# Substitutions in a nanobody against an archaeal flavodoxin-like domain-containing protein

The target was a flavodoxin-like domain-containing protein from Archaea.

Target sequence: MKILITYFSNTGNTEKVANAMKDALSDQEIDLFKAKEMNPQNLNNYDIVILGSGIYAGKINRSILDLMKRADQIPSKFILFNTHASLEHYQHSFKRVKKIISNAGAEVIGEWDCRGDNIGLPKEIIEQRLASLPPEERKKAEKSQKDLKGRPNNEDLNNAKKFITSIIK

Starting nanobody, numbered sequentially along the chain: EVQLVESGGGVVQPGGSLRLSCAASGFIGSSNSDLWYRQAAGIERELIASISKSGSTTYVDSVKGRFTISRDNSENTMYLQMNSLRAEDTGLYYCAAFVLEGDRLRRYWGQGTLVTVSS

Computed backbone of the complex, before any changes:
Amino acid sequence: MKILITYFSNTGNTEKVANAMKDALSDQEIDLFKAKEMNPQNLNNYDIVILGSGIYAGKINRSILDLMKRADQIPSKFILFNTHASLEHYQHSFKRVKKIISNAGAEVIGEWDCRGDNIGLPKEIIEQRLASLPPEERKKAEKSQKDLKGRPNNEDLNNAKKFITSIIK
Amino acid sequence: EVQLVESGGGVVQPGGSLRLSCAASGFIGSSNSDLWYRQAAGIERELIASISKSGSTTYVDSVKGRFTISRDNSENTMYLQMNSLRAEDTGLYYCAAFVLEGDRLRRYWGQGTLVTVSS
Repeated sequence: MKILITYFSNTGNTEKVANAMKDALSDQEIDLFKAKEMNPQNLNNYDIVILGSGIYAGKINRSILDLMKRADQIPSKFILFNTHASLEHYQHSFKRVKKIISNAGAEVIGEWDCRGDNIGLPKEIIEQRLASLPPEERKKAEKSQKDLKGRPNNEDLNNAKKFITSIIK
Repeated sequence: EVQLVESGGGVVQPGGSLRLSCAASGFIGSSNSDLWYRQAAGIERELIASISKSGSTTYVDSVKGRFTISRDNSENTMYLQMNSLRAEDTGLYYCAAFVLEGDRLRRYWGQGTLVTVSS
């Protein structure tokens, strides 16, 4: 079985997950490419395509959508994953990709997510955003920001490995 | 060889109706899904309607309620019924089909049929 992991990662969070999944599937023929480097014509080479993206303003990166719009030959099976800083507004991020997959008659056989730290955002900007919130909302946001630090962590990466092996065995 | 041939395009007044047909040949059994795309001048081709092998349909919001995709498996033909046509529906309409070949889905395209909505 030949498997592709293709992804977009601005800050490296999604890349960490992609590498963990690749390591967990080391007994399979598996390729890993950034989505911007992927030729749409080459999706046909794989039995399963795993799509990953960081979430930005509730959306996946456009490179994932563009890859799927341009491919004329695709496998029948897809797996999706994302990393997200927010606890909200990430669950529909693959909506347009899912529509392409379903309209082709292909199937999403699994979907996974975890939190990813805002390491690409300056600390000063994060602090200014927190300070601009009403006190009750600020406390909740500060707790969430604390929980976010260092994620994806080893537990997250182990959960990604368990997930992907449970789908692919 | 898989071939898709559209027909039924033409000129129609706003509020009018057209029925597009797409005849398919050259593949074993039925397609895995059938689709209609639309391309207006200077714009990228967009998917507007689809029908699955099981008969489930999808539509983009701009055509929902006005367009109906259907399929006649006995004649290997699919249709797009277009009602309440608007000037913005003017464009080149393509049928397409995803055909399962082994464990891969391949999209085949028709050559397009022109629809012009004008007074």

All structures and binding effects described here were computed, and none was measured.

## R104->A

After R104->A in CDR3, the binder showed a loss in predicted affinity relative to the starting design, which remained the reference. The arginine had formed a salt bridge with target D47 and hydrogen bonds to the backbone of target N44 and Y46. Alanine's methyl group can do neither, and the variant could not be placed reliably on the target.

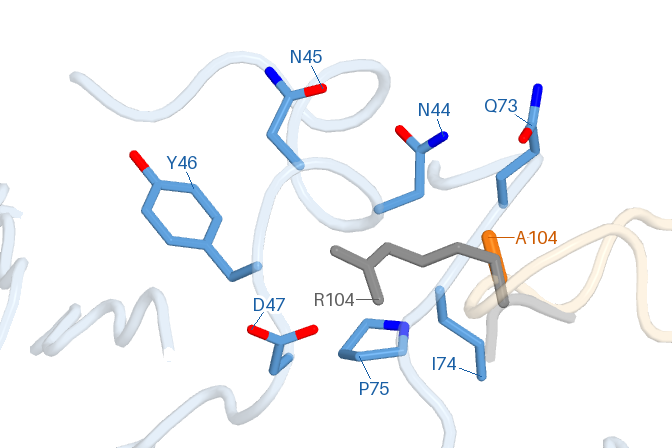
R104->A near target N44, Y46 and D47, with the old side chain gray, the new one orange and target residues blue. In every panel, a dashed line is a polar contact in that particular model; some don't hold up in repeat predictions, and the text doesn't count them.

## S33->Y

Consider S33->Y in CDR1, which improved predicted binding and became the reference. Serine had hydrogen-bonded to the backbone of target N103. Tyrosine bonded to the backbone of target S102 instead and lay against S102, N103 and G105. The ring may have helped in this setting by covering more of the end of that helix.

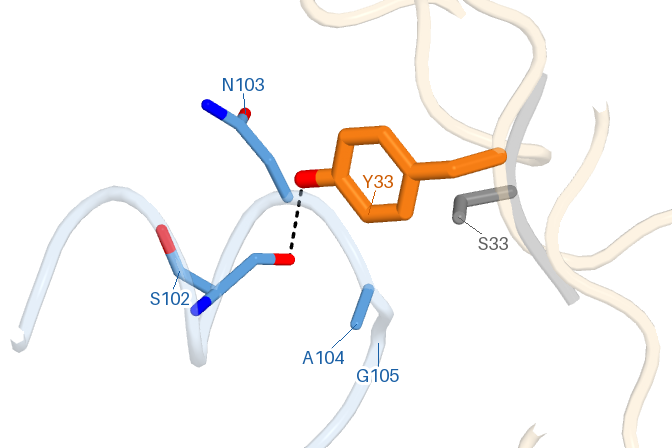
S33->Y beside target S102, N103, A104 and G105.

## F98->Y

The F98->Y variant was compared with the reference, and its predicted binding was judged far worse. This CDR3 phenylalanine had rested against target A104, whereas tyrosine gave no dependable model of the complex. The only addition was a hydroxyl, which may have been costly to bury without a good hydrogen-bond partner.

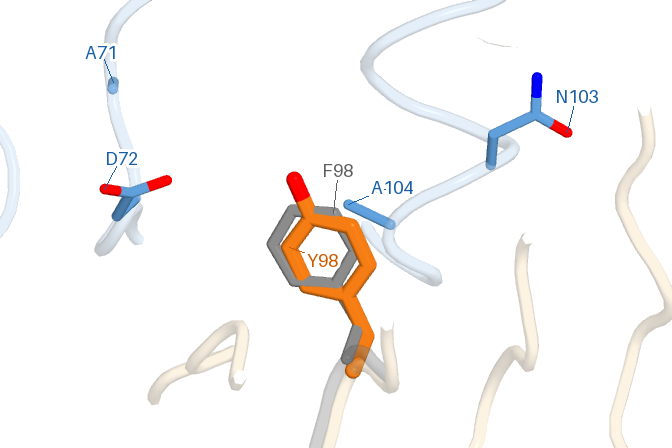
F98->Y laid onto the earlier design's pose, near target A71, D72, N103 and A104.

## R107->S

After R107->S in CDR3, predicted affinity fell sharply. Arginine had made a salt bridge with target D72 and hydrogen bonds to the backbone of target K69 and A71, while its own backbone paired with that of D72. Serine, short and uncharged, probably could not replace the side-chain contacts, and no convincing bound arrangement emerged.

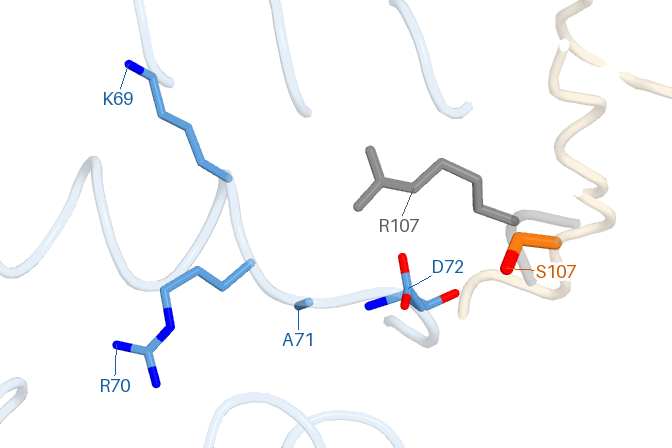
R107->S laid onto the earlier design's pose, beside target K69, R70, A71 and D72.

## R104->I

Consider R104->I, which greatly worsened modelled binding and left the binder's placement uncertain. Isoleucine offered hydrophobic bulk, but no charge for target D47 and no side-chain donors for the backbone of target N44 and Y46. Bulk alone appeared insufficient here.

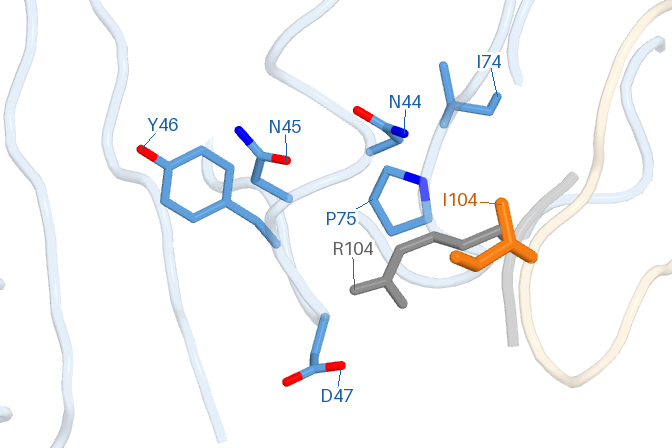
R104->I laid onto the earlier design's pose, near target N44, Y46, D47 and P75.

## F98->W

Set against the reference, the F98->W variant was predicted to bind far better. Where phenylalanine had touched only target A104, tryptophan also reached target D72 and I74. Its larger, mostly nonpolar ring system spanned the space between a helix and a loop, a plausible source of the gain. Binder R104 also picked up a contact with target P75. This variant, carrying Y33 and W98, became the reference.

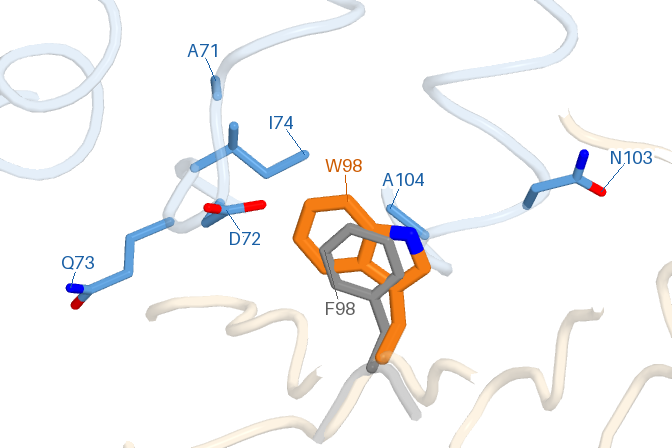
F98->W among target D72, I74, N103 and A104.

## R104->Y

After R104->Y, the binder showed a large loss in computed affinity. Tyrosine still lay against target N44 and P75, and it hydrogen-bonded to target D47. Gone, however, were the salt bridge and the bonds to the backbone of target N44 and Y46. Binder D103 no longer sat near the like charge of target D47, but any relief was apparently too small to compensate. With the packing preserved, the result pointed to arginine's charge and hydrogen bonds as its main contribution.

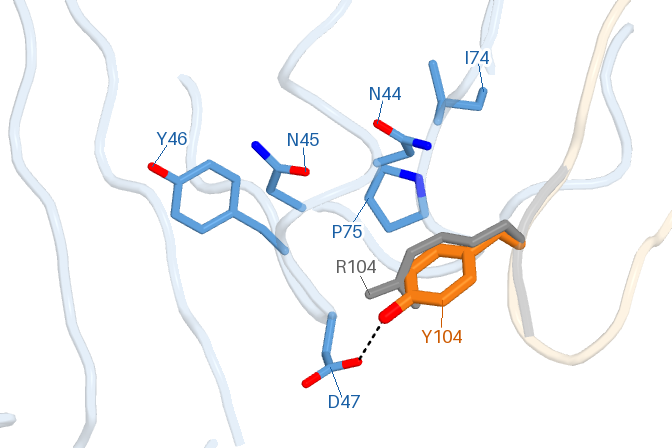
R104->Y beside target N44, Y46, D47 and P75.

## L105->W

Consider L105->W in CDR3, which made predicted binding much weaker. Leucine had nestled among target I74, S76, A104 and A106, with a hydrogen bond between its backbone and that of I74. The variant had no trustworthy docked structure. Tryptophan was probably too large for this spot and may have disturbed the backbone pairing.

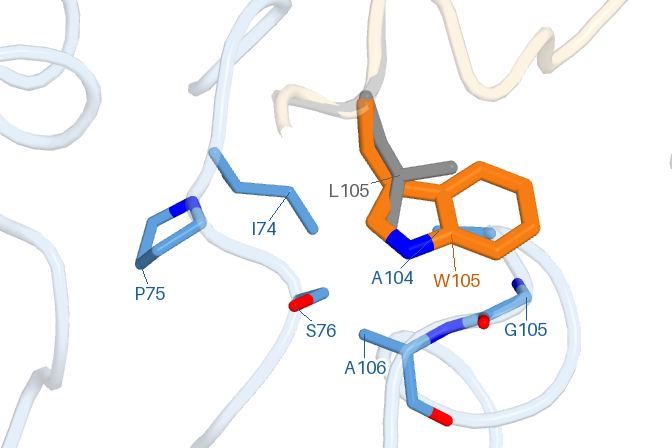
L105->W laid onto the earlier design's pose, among target I74, S76, A104 and A106.

## W98->T

The W98->T variant was weighed against the reference, and its modelled binding was judged far worse. Threonine's small, branched side chain was unlikely to span target D72, I74 and A104 as tryptophan had, and the complex could not be modelled with confidence.

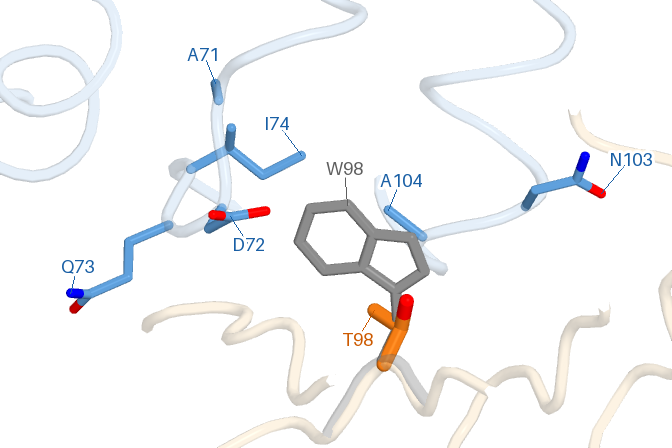
W98->T laid onto the earlier design's pose, near target D72, I74 and A104.

## D34->M

After D34->M in CDR1, the binder gained predicted affinity. Neither residue made a consistent contact with the target, so the contacts did not explain the result. Replacing a charge with a nonpolar side chain might have helped the binder's own loop settle, though that is conjecture. The new reference carried Y33, M34 and W98.

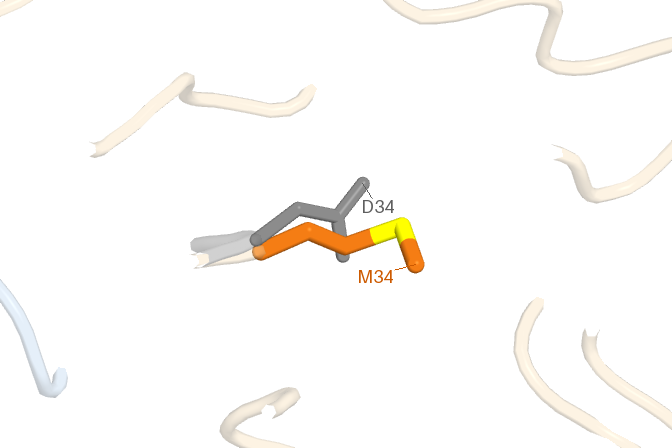
D34->M, with no target residue close enough to be drawn.

## Y33->S

Consider Y33->S, a return to the starting residue, which improved predicted binding. In the reference, tyrosine had touched target N103 and G105 but no longer bonded to S102. Serine sat against target N103 and hydrogen-bonded to its backbone, including a bond between the two main chains. Nearby, binder N32 gained packing and a hydrogen bond with target A104.

Elsewhere, binder E44 switched its salt bridge from target K69 to R70, binder S50 lost its bond to target N103, and binder L105 stopped packing against target I74. Since the opposite substitution had helped before W98 and M34 were present, the preference at position 33 seemed to depend on its surroundings. S33 was carried forward with M34 and W98.

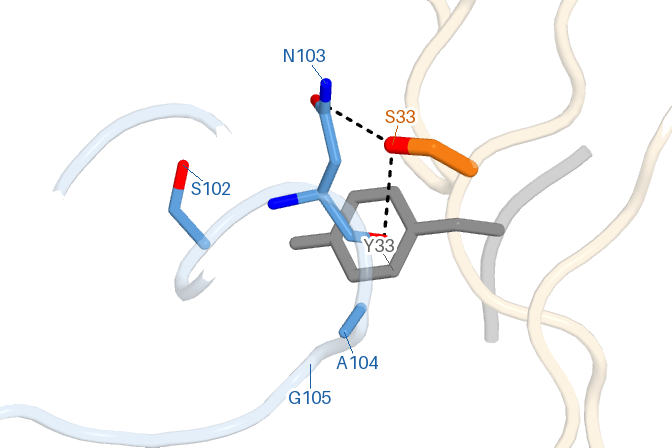
Y33->S beside target S102, N103, A104 and G105.

## R106->K

The R106->K variant was compared with the reference, and its predicted binding was judged about equivalent. Both long, positively charged side chains leaned on target Q73, suggesting that this CDR3 contact did not need arginine's particular headgroup. The reference kept R106.

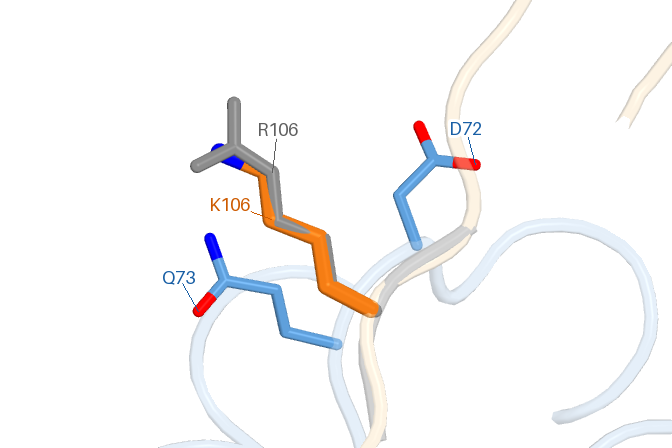
R106->K next to target D72 and Q73.

## S33->G

After S33->G, computed affinity stayed roughly level with the reference. Glycine preserved the main-chain hydrogen bond with target N103 but gave up serine's other contacts there. Binder W98 also lost touch with target N103, and binder E44 lost its salt bridge with target R70. Those contacts therefore appeared to contribute little. The reference kept S33.

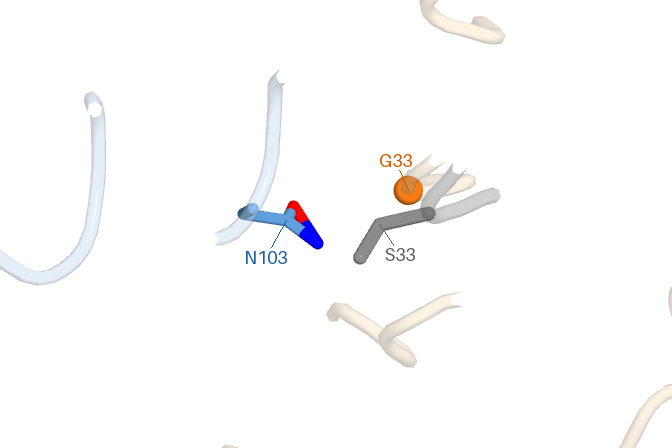
S33->G beside target N103.

## W98->G

Consider W98->G, which severely weakened predicted binding. Removing the side chain took away the surface that had met target D72, I74, N103 and A104, probably leaving a gap in the interface. No reliable binding geometry was found.

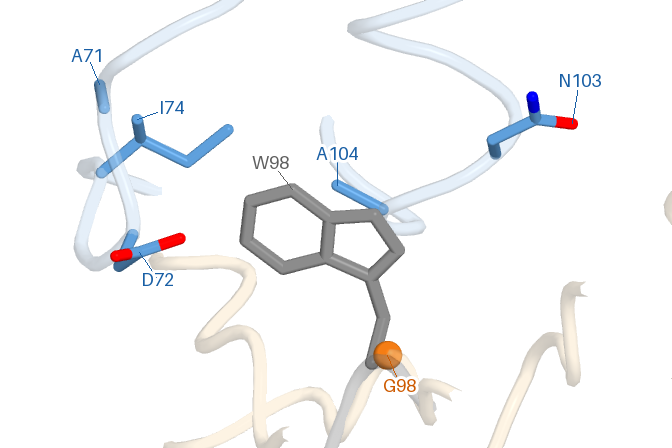
W98->G laid onto the earlier design's pose, near target D72, I74, N103 and A104.

## W98->Y

Against the reference, the W98->Y variant was predicted to bind far worse. Tyrosine kept contact with target N103 and A104 on the helix but missed D72 and I74 in the loop. CDR1 also loosened: binder N32 lost its packing against target A104, and binder S33 lost its packing and main-chain pairing with target N103. A single aromatic ring seemed unable to bridge the site as tryptophan had.

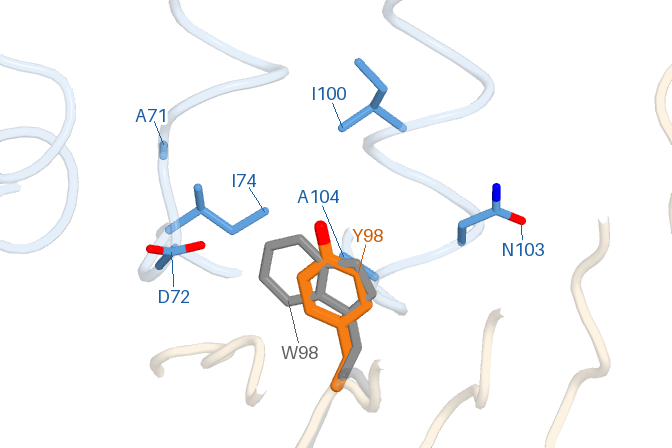
W98->Y among target D72, I74, N103 and A104.

## The design with D34->M and F98->W

The best design overall differed from the start by D34->M and F98->W, and it was predicted to bind far better, with a confidently modelled interface.

Final sequence: EVQLVESGGGVVQPGGSLRLSCAASGFIGSSNSMLWYRQAAGIERELIASISKSGSTTYVDSVKGRFTISRDNSENTMYLQMNSLRAEDTGLYYCAAWVLEGDRLRRYWGQGTLVTVSS

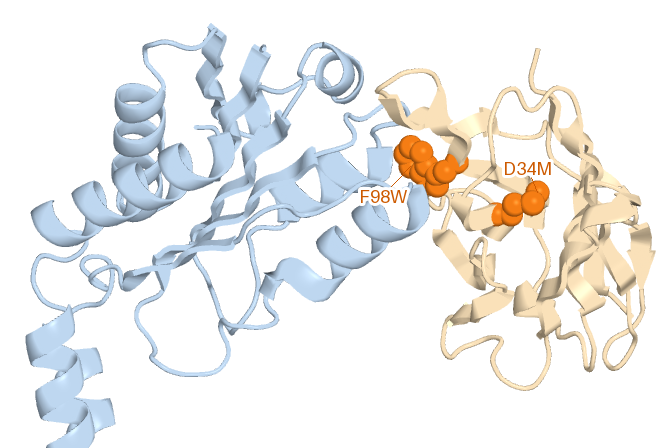
The whole final complex, with the target pale blue, the binder pale orange and the side chains changed by D34->M and F98->W as orange spheres.

## What this target wants from a binder

The predictions favored an interface carried by CDR3. Binder position 98 did best with tryptophan, broad enough to join target D72 and I74 to the helix bearing N103 and A104. Arginines at binder positions 104 and 107 each paired with a target aspartate, D47 and D72 respectively, while hydrogen-bonding to nearby backbone. Binder L105 supplied moderate hydrophobic bulk and backbone pairing with target I74.

Other binder positions were more forgiving. Lysine matched arginine at 106, and glycine matched serine at 33, where the value of tyrosine depended on context. Methionine was preferred to aspartate at 34 despite having no steady contact with the target.

The predictions argued against smaller side chains at binder position 98, tyrosine included, against uncharged replacements for R104 or R107, and against enlarging L105 to tryptophan.